The target was large ribosomal subunit protein bL21.

Target sequence: MYAVVRSGTRSYRVEEGATITVDRRAGDAGETVILDQVLLFADGVRVRAGTPFVTDAIVTAQIVGHGRGPKIRVFKYKNKTRSRKTRGHRQDETTLRITKIEA

Starting nanobody, numbered sequentially along the chain: EVQVVESGGGLVQPGGSLRLSCAASGFPLGPGDSIVGWYRQAPGNQHERVAIIKGDGSTYYPDSVKGRFTISRDNAKNTGYLQMNSLKSEDTAVYYCATGYKADTEWYINYWGQGTQVTVSS

All structures and binding effects here were computed rather than measured, and may be mistaken.

For the binder carrying tyrosine 60 to asparagine, predicted association with the target was favored over the starting design. In CDR2, Tyr60 had rested against the target's Asp56, Ile58 and Glu102, whereas Asn60 kept only Ile58. Binder Lys54 also gained packing against target Asp36, so the smaller residue may have let the loop settle better. This variant became the working design.

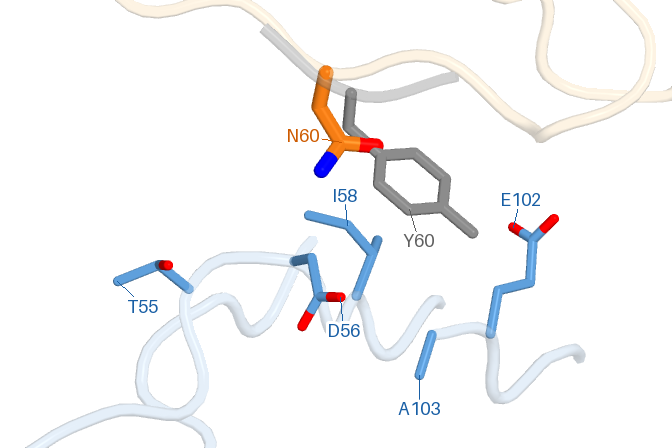
Tyrosine 60 to asparagine, with the old side chain gray, the new one orange, and target Thr55, Asp56, Ile58, Glu102 and Ala103 blue. The close-ups each come from a single predicted structure, whose polar contacts are dashed; the discussion ignores those that don't recur across predictions.

Mutating isoleucine 109 to arginine was predicted to compromise binding severely. Ile109, in CDR3, had made a backbone-to-backbone hydrogen bond with target Thr32 and packed against Thr32 and Ile34. The variant could not be placed reliably on the target, perhaps because a long, charged side chain suited this largely nonpolar patch of strand poorly. Ile109 stayed.

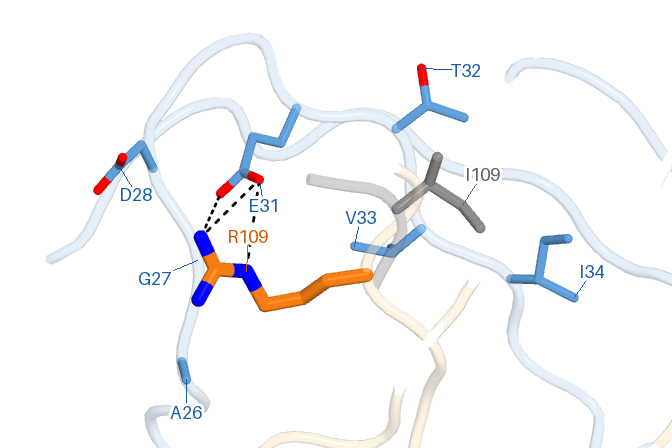
Isoleucine 109 to arginine, near target Glu31, Thr32, Val33 and Ile34.

The modelled interaction benefited from aspartate 104 to tyrosine. Asp104, in CDR3, had only grazed the target's Gly8 and Arg25, while Tyr104 packed against both. The broad ring probably covered these loop residues better than a short carboxylate could. Although binder Glu106 lost its packing against target Ser7, the mutation joined the working design.

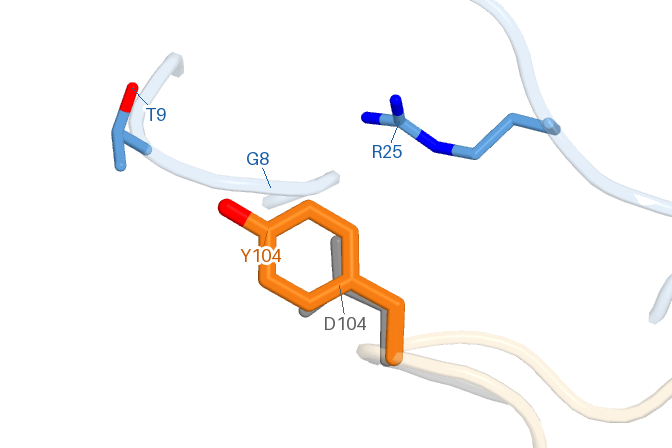
Aspartate 104 to tyrosine, with target Gly8, Thr9 and Arg25.

After tyrosine 108 to tryptophan, predicted binding moved downward relative to the working design. Tyr108, in CDR3, had lain against the target's Ala26, Val33 and Ile63. Trp108 kept these and added Arg25, and binder Glu106 regained packing with target Ser7. The contacts did not explain the decline, though the larger ring may have fitted less comfortably. Tyr108 was retained.

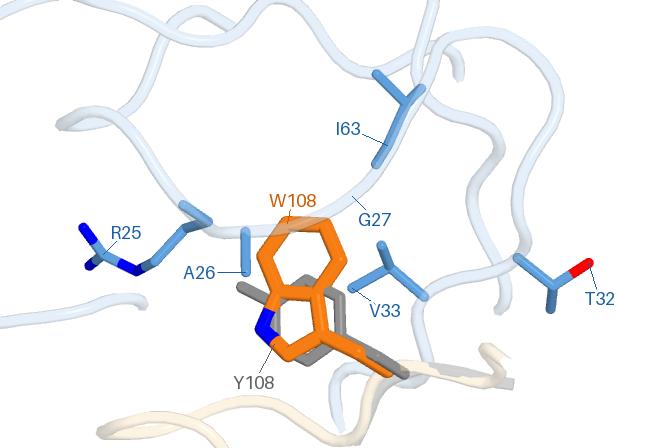
Tyrosine 108 to tryptophan, among target Arg25, Ala26, Val33 and Ile63.

With lysine 54 to proline, computed association was strongly disfavored. Lys54, in CDR2, had packed against target Asp36 and formed a salt bridge with it, but the variant gave no dependable binding arrangement. Proline has little reach and restricts the backbone, so it may have both removed the contact and distorted the loop. The mutation was dropped.

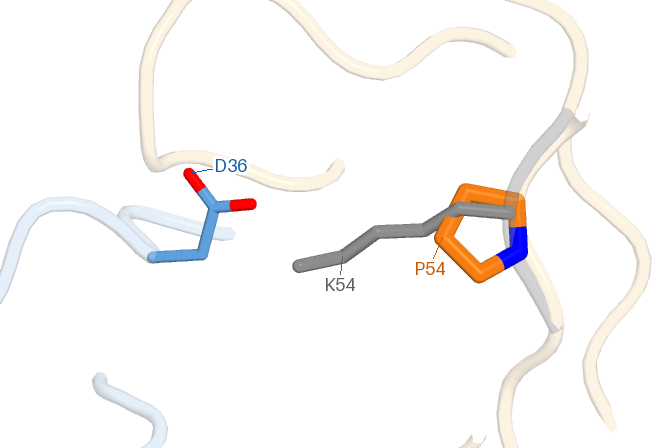
Lysine 54 to proline, superimposed on the earlier design's pose beside target Asp36.

Changing isoleucine 109 to leucine left expected binding essentially untouched. Leu109 preserved the backbone hydrogen bond to target Thr32 and the packing against Thr32 and Ile34. An aliphatic side chain of the same size seemed to serve equally well despite its different branching, and the working design kept isoleucine.

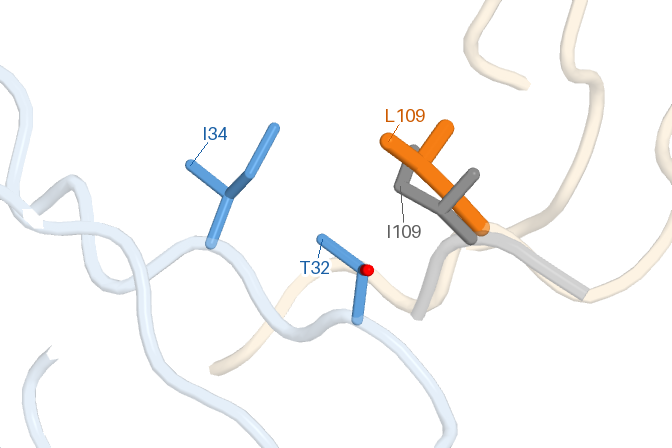
Isoleucine 109 to leucine, with target Thr32 and Ile34.

The predicted interaction was unaffected by proline 28 to aspartate. Neither residue at this CDR1 position made lasting contact with the target, which probably explained why a new charge and a freer backbone mattered so little. The mutation was not kept.

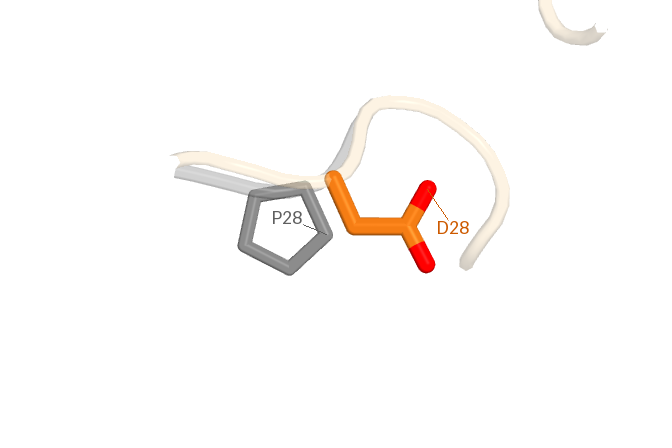
Proline 28 to aspartate, with no target residue near enough to show.

Computed binding moved sharply downward after isoleucine 35 to threonine. Binder Ile35, in CDR1, had merely brushed target Ile34, and Thr35 made no persistent contact. So small a loss hardly accounted for the result; the hydrophobic isoleucine may have supported the nanobody's own binding loops. Ile35 stayed.

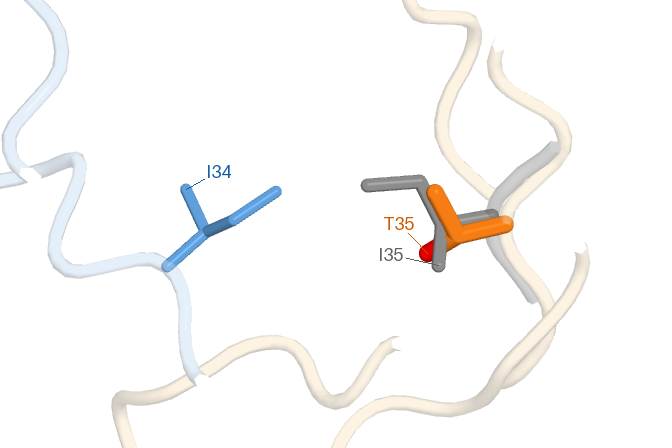
Isoleucine 35 to threonine, with target Ile34.

For the variant carrying asparagine 110 to lysine, predicted association was favored over the working design. Asn110, in CDR3, had hydrogen-bonded to target Glu31, whereas Lys110 lay against that glutamate and formed a salt bridge with it. A longer side chain with a complementary charge plausibly explained the gain. The mutation was carried forward alongside Asn60 and Tyr104.

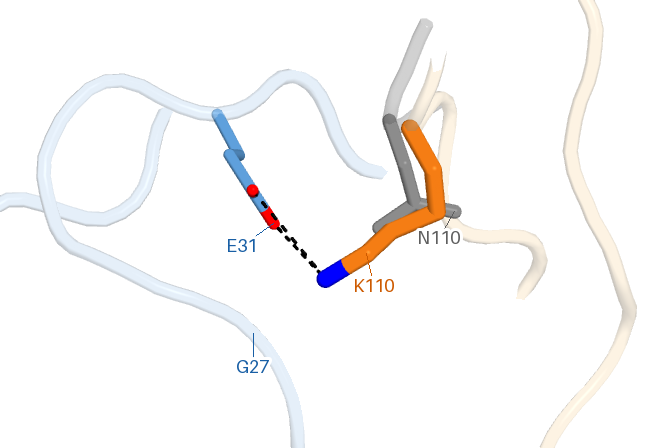
Asparagine 110 to lysine, near target Gly27 and Glu31.

Repeated on this updated working design, isoleucine 109 to leucine was predicted to leave binding much as it was. The contacts with target Thr32 and Ile34 again survived. Binder Lys110 gained a salt bridge to target Asp28, while binder Thr105 lost its packing against target Gln37, with no evident net benefit. Isoleucine remained.

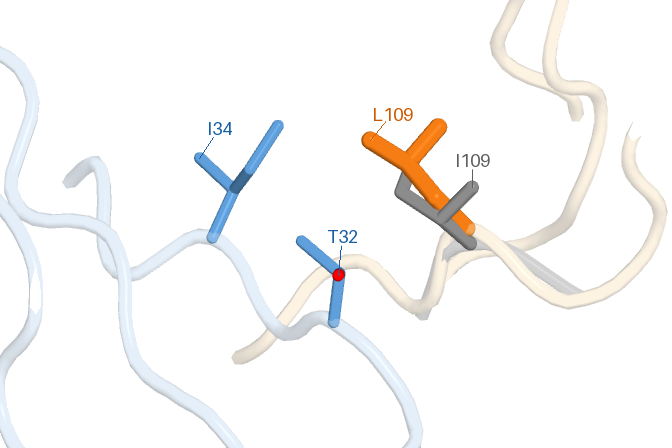
Isoleucine 109 to leucine, beside target Thr32 and Ile34.

The modelled interaction suffered greatly from isoleucine 109 to lysine. Lys109 gave up the backbone bond and packing at target Thr32 and the contact with Ile34, pairing instead with Glu31. The binder shifted: its Tyr39 and Arg49 gained hydrogen bonds to target Glu102 and Asp56, respectively, while its Ile52 left target Ile34 and its Lys54 left Asp36. As with arginine, a charge here seemed unable to replace hydrophobic packing, and the variant was set aside.

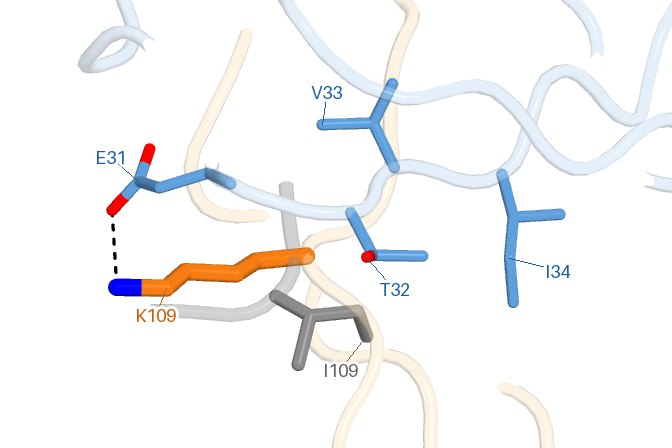
Isoleucine 109 to lysine, along target Glu31, Thr32, Val33 and Ile34.

After lysine 54 to tyrosine, predicted binding moved neither up nor down. Tyr54 lost the salt bridge to target Asp36 but still packed against it. A hydrogen bond from binder Asn60 to the target's Thr55 backbone also disappeared, as did binder Thr105's contact with target Gln37. Reaching Asp36 thus appeared to matter more than matching its charge. Lys54 was retained.

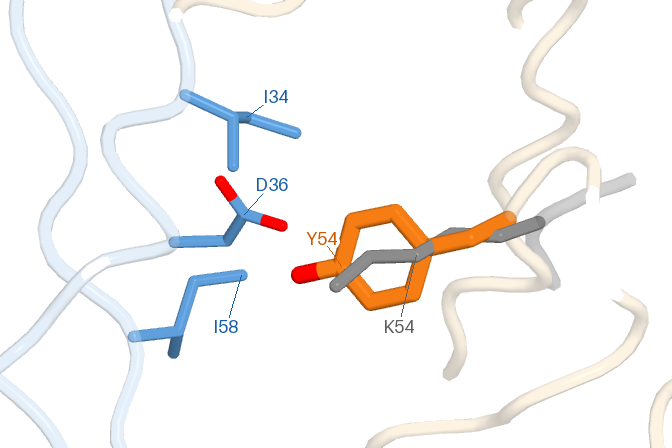
Lysine 54 to tyrosine, with target Ile34, Asp36 and Ile58.

With tryptophan 107 to asparagine, computed association was disfavored relative to the working design. This CDR3 position kept its backbone hydrogen bond with target Ile34 but lost the hydrogen bond to Asp36. In CDR2, binder Ile52, Lys54 and Asn60 each lost a contact, although binder Arg49 and Tyr101 gained contacts with target Glu102 and Glu31, respectively. The bulky indole may have helped seat the neighboring loop, and Trp107 stayed.

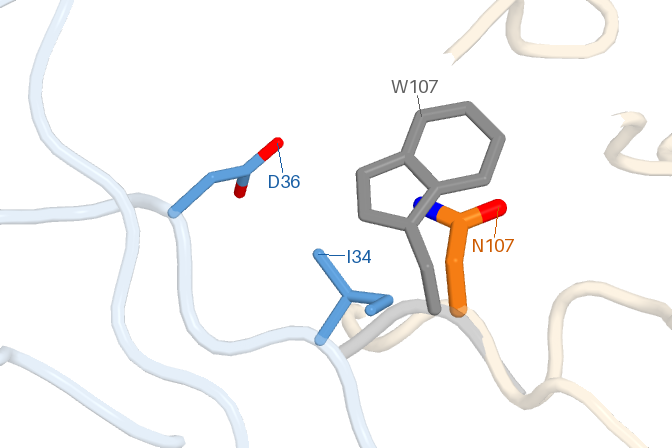
Tryptophan 107 to asparagine, near target Ile34 and Asp36.

Mutating glutamate 106 to serine was expected to compromise binding severely. Glu106, in CDR3, had formed a salt bridge with target Arg25, hydrogen-bonded to Ser7 and packed against Val33 and Leu35. Ser106 only skimmed the site, and binder Tyr104 and Thr105 lost their packing against target Gly8. Serine seemed to lack both the reach and the charge, and new polar contacts from binder Asn60 and Lys110 did not compensate. The mutation was dropped.

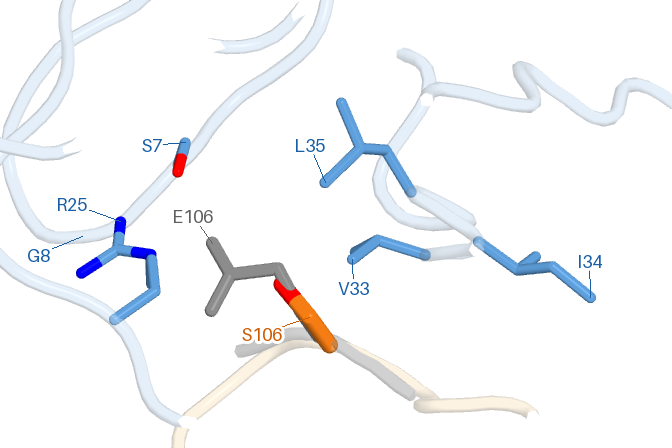
Glutamate 106 to serine, among target Ser7, Gly8, Arg25, Val33 and Leu35.

The predicted interaction suffered heavily from glutamate 106 to tyrosine. Tyr106 still packed against target Val33 and Leu35 and gained a hydrogen bond to the Ala26 backbone, but the links to Ser7 and Arg25 were gone. Binder Tyr104 traded target Arg25 for Arg24, and binder Thr105 traded Gly8 for Ser7. Together with the serine variant, this suggested that the site needed the carboxylate's polar interactions as well as bulk. Glu106 stayed.

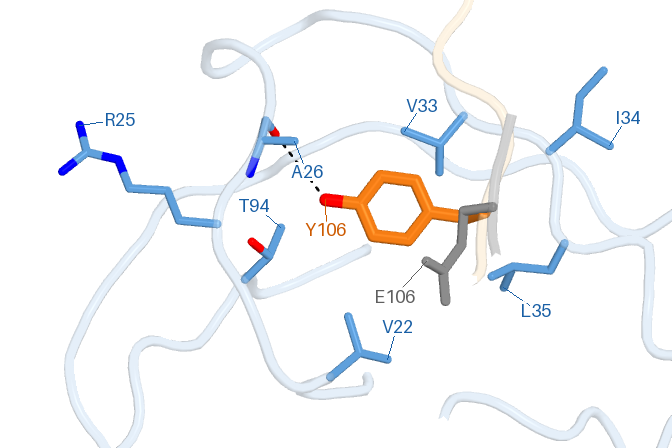
Glutamate 106 to tyrosine, with target Arg25, Ala26, Val33 and Leu35.

Modelled binding held level after tyrosine 108 to phenylalanine. Phe108 kept the packing against target Ala26 and Val33 and added Arg25 and Ile63, so the hydroxyl appeared dispensable. Tryptophan had touched the same residues and fared worse, which suggested that ring size or shape mattered. The working design kept tyrosine.

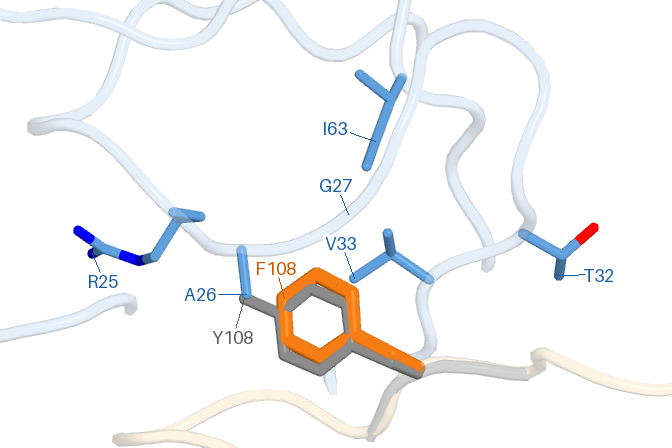
Tyrosine 108 to phenylalanine, among target Arg25, Ala26, Val33 and Ile63.

For the binder carrying lysine 54 to glycine, predicted association was disfavored. Gly54 no longer engaged target Asp36, binder Ile52 lost target Ile34, and binder Asn60 lost target Thr55 and Ile58. New contacts from binder Arg49 and Lys66 to target Asp56 did not make up the difference. Since tyrosine had been tolerated and proline had not, CDR2 probably needed a long side chain here to stay seated. Lys54 remained.

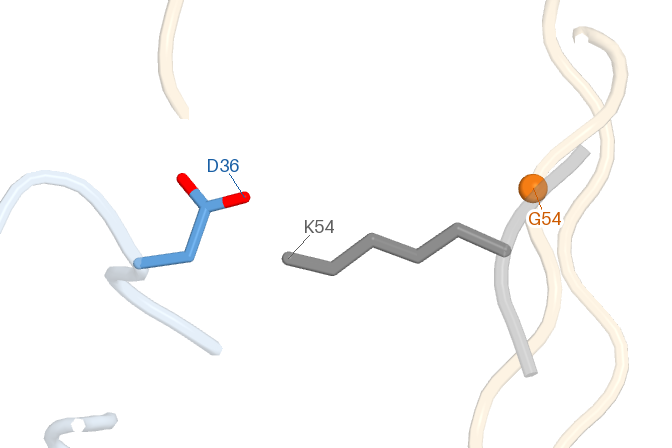
Lysine 54 to glycine, beside target Asp36.

Changing tyrosine 101 to methionine was predicted to leave binding about the same. Neither side chain at this CDR3 position touched the target consistently, and the loss of packing between binder Thr105 and target Gln37 had no apparent cost. The mutation was not adopted.

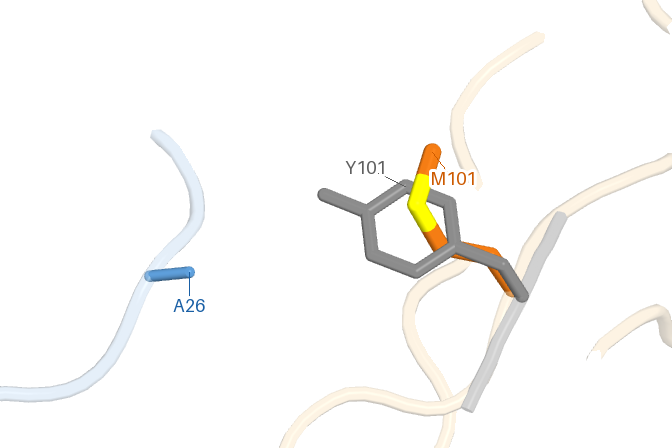
Tyrosine 101 to methionine, with target Ala26.

The computed interaction was essentially unaffected by tyrosine 101 to valine. Val101 likewise made no sustained contact, suggesting a tolerant position. Binder Asn60 lost its hydrogen bond to target Thr55 and binder Ile109 its packing against target Ile34, and the contacts did not reveal why these losses cost so little. Tyr101 stayed.

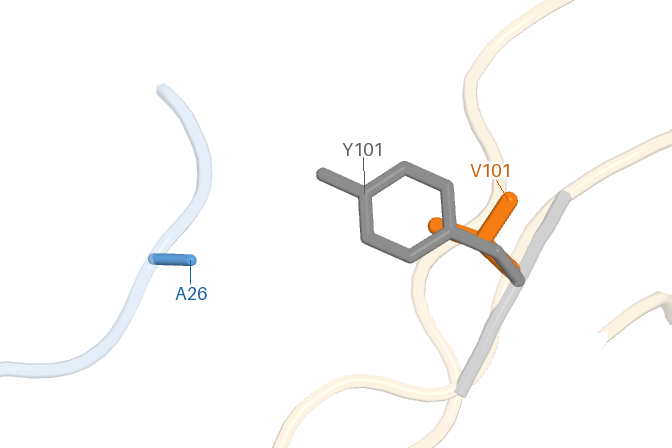
Tyrosine 101 to valine, near target Ala26.

The best design overall combined tyrosine 60 to asparagine, aspartate 104 to tyrosine and asparagine 110 to lysine. Its predicted binding was far better than that of the starting nanobody, and its interface was modelled with confidence.

Final sequence: EVQVVESGGGLVQPGGSLRLSCAASGFPLGPGDSIVGWYRQAPGNQHERVAIIKGDGSTNYPDSVKGRFTISRDNAKNTGYLQMNSLKSEDTAVYYCATGYKAYTEWYIKYWGQGTQVTVSS

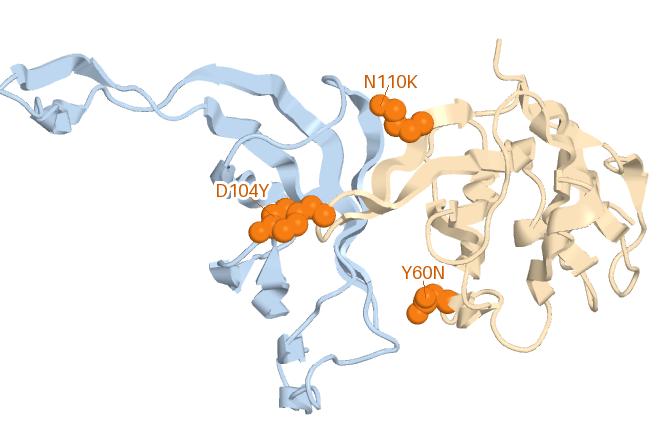
The whole final complex, with the target pale blue, the binder pale orange and the side chains that differ from the start as orange spheres.

Overall, the predictions favored a binder whose CDR3 ran along the target strand from Glu31 to Leu35, held by backbone hydrogen bonds from binder positions 107 and 109. They favored glutamate at 106 for target Ser7 and Arg25, tryptophan at 107 for Asp36, tyrosine or phenylalanine at 108 against Ala26 and Val33, and isoleucine or leucine at 109 over Thr32 and Ile34. On either side, tyrosine at 104 covered target Gly8 and Arg25, and lysine at 110 complemented Glu31. Outside CDR3, they preferred isoleucine at binder position 35, lysine or tyrosine at 54 to reach target Asp36, and asparagine over tyrosine at 60. Binder positions 28 and 101 tolerated the mutations tried. The changes to avoid, by these predictions, were a positive charge at 109, loss of the carboxylate at 106, proline or glycine at 54, threonine at 35, asparagine at 107 and tryptophan at 108.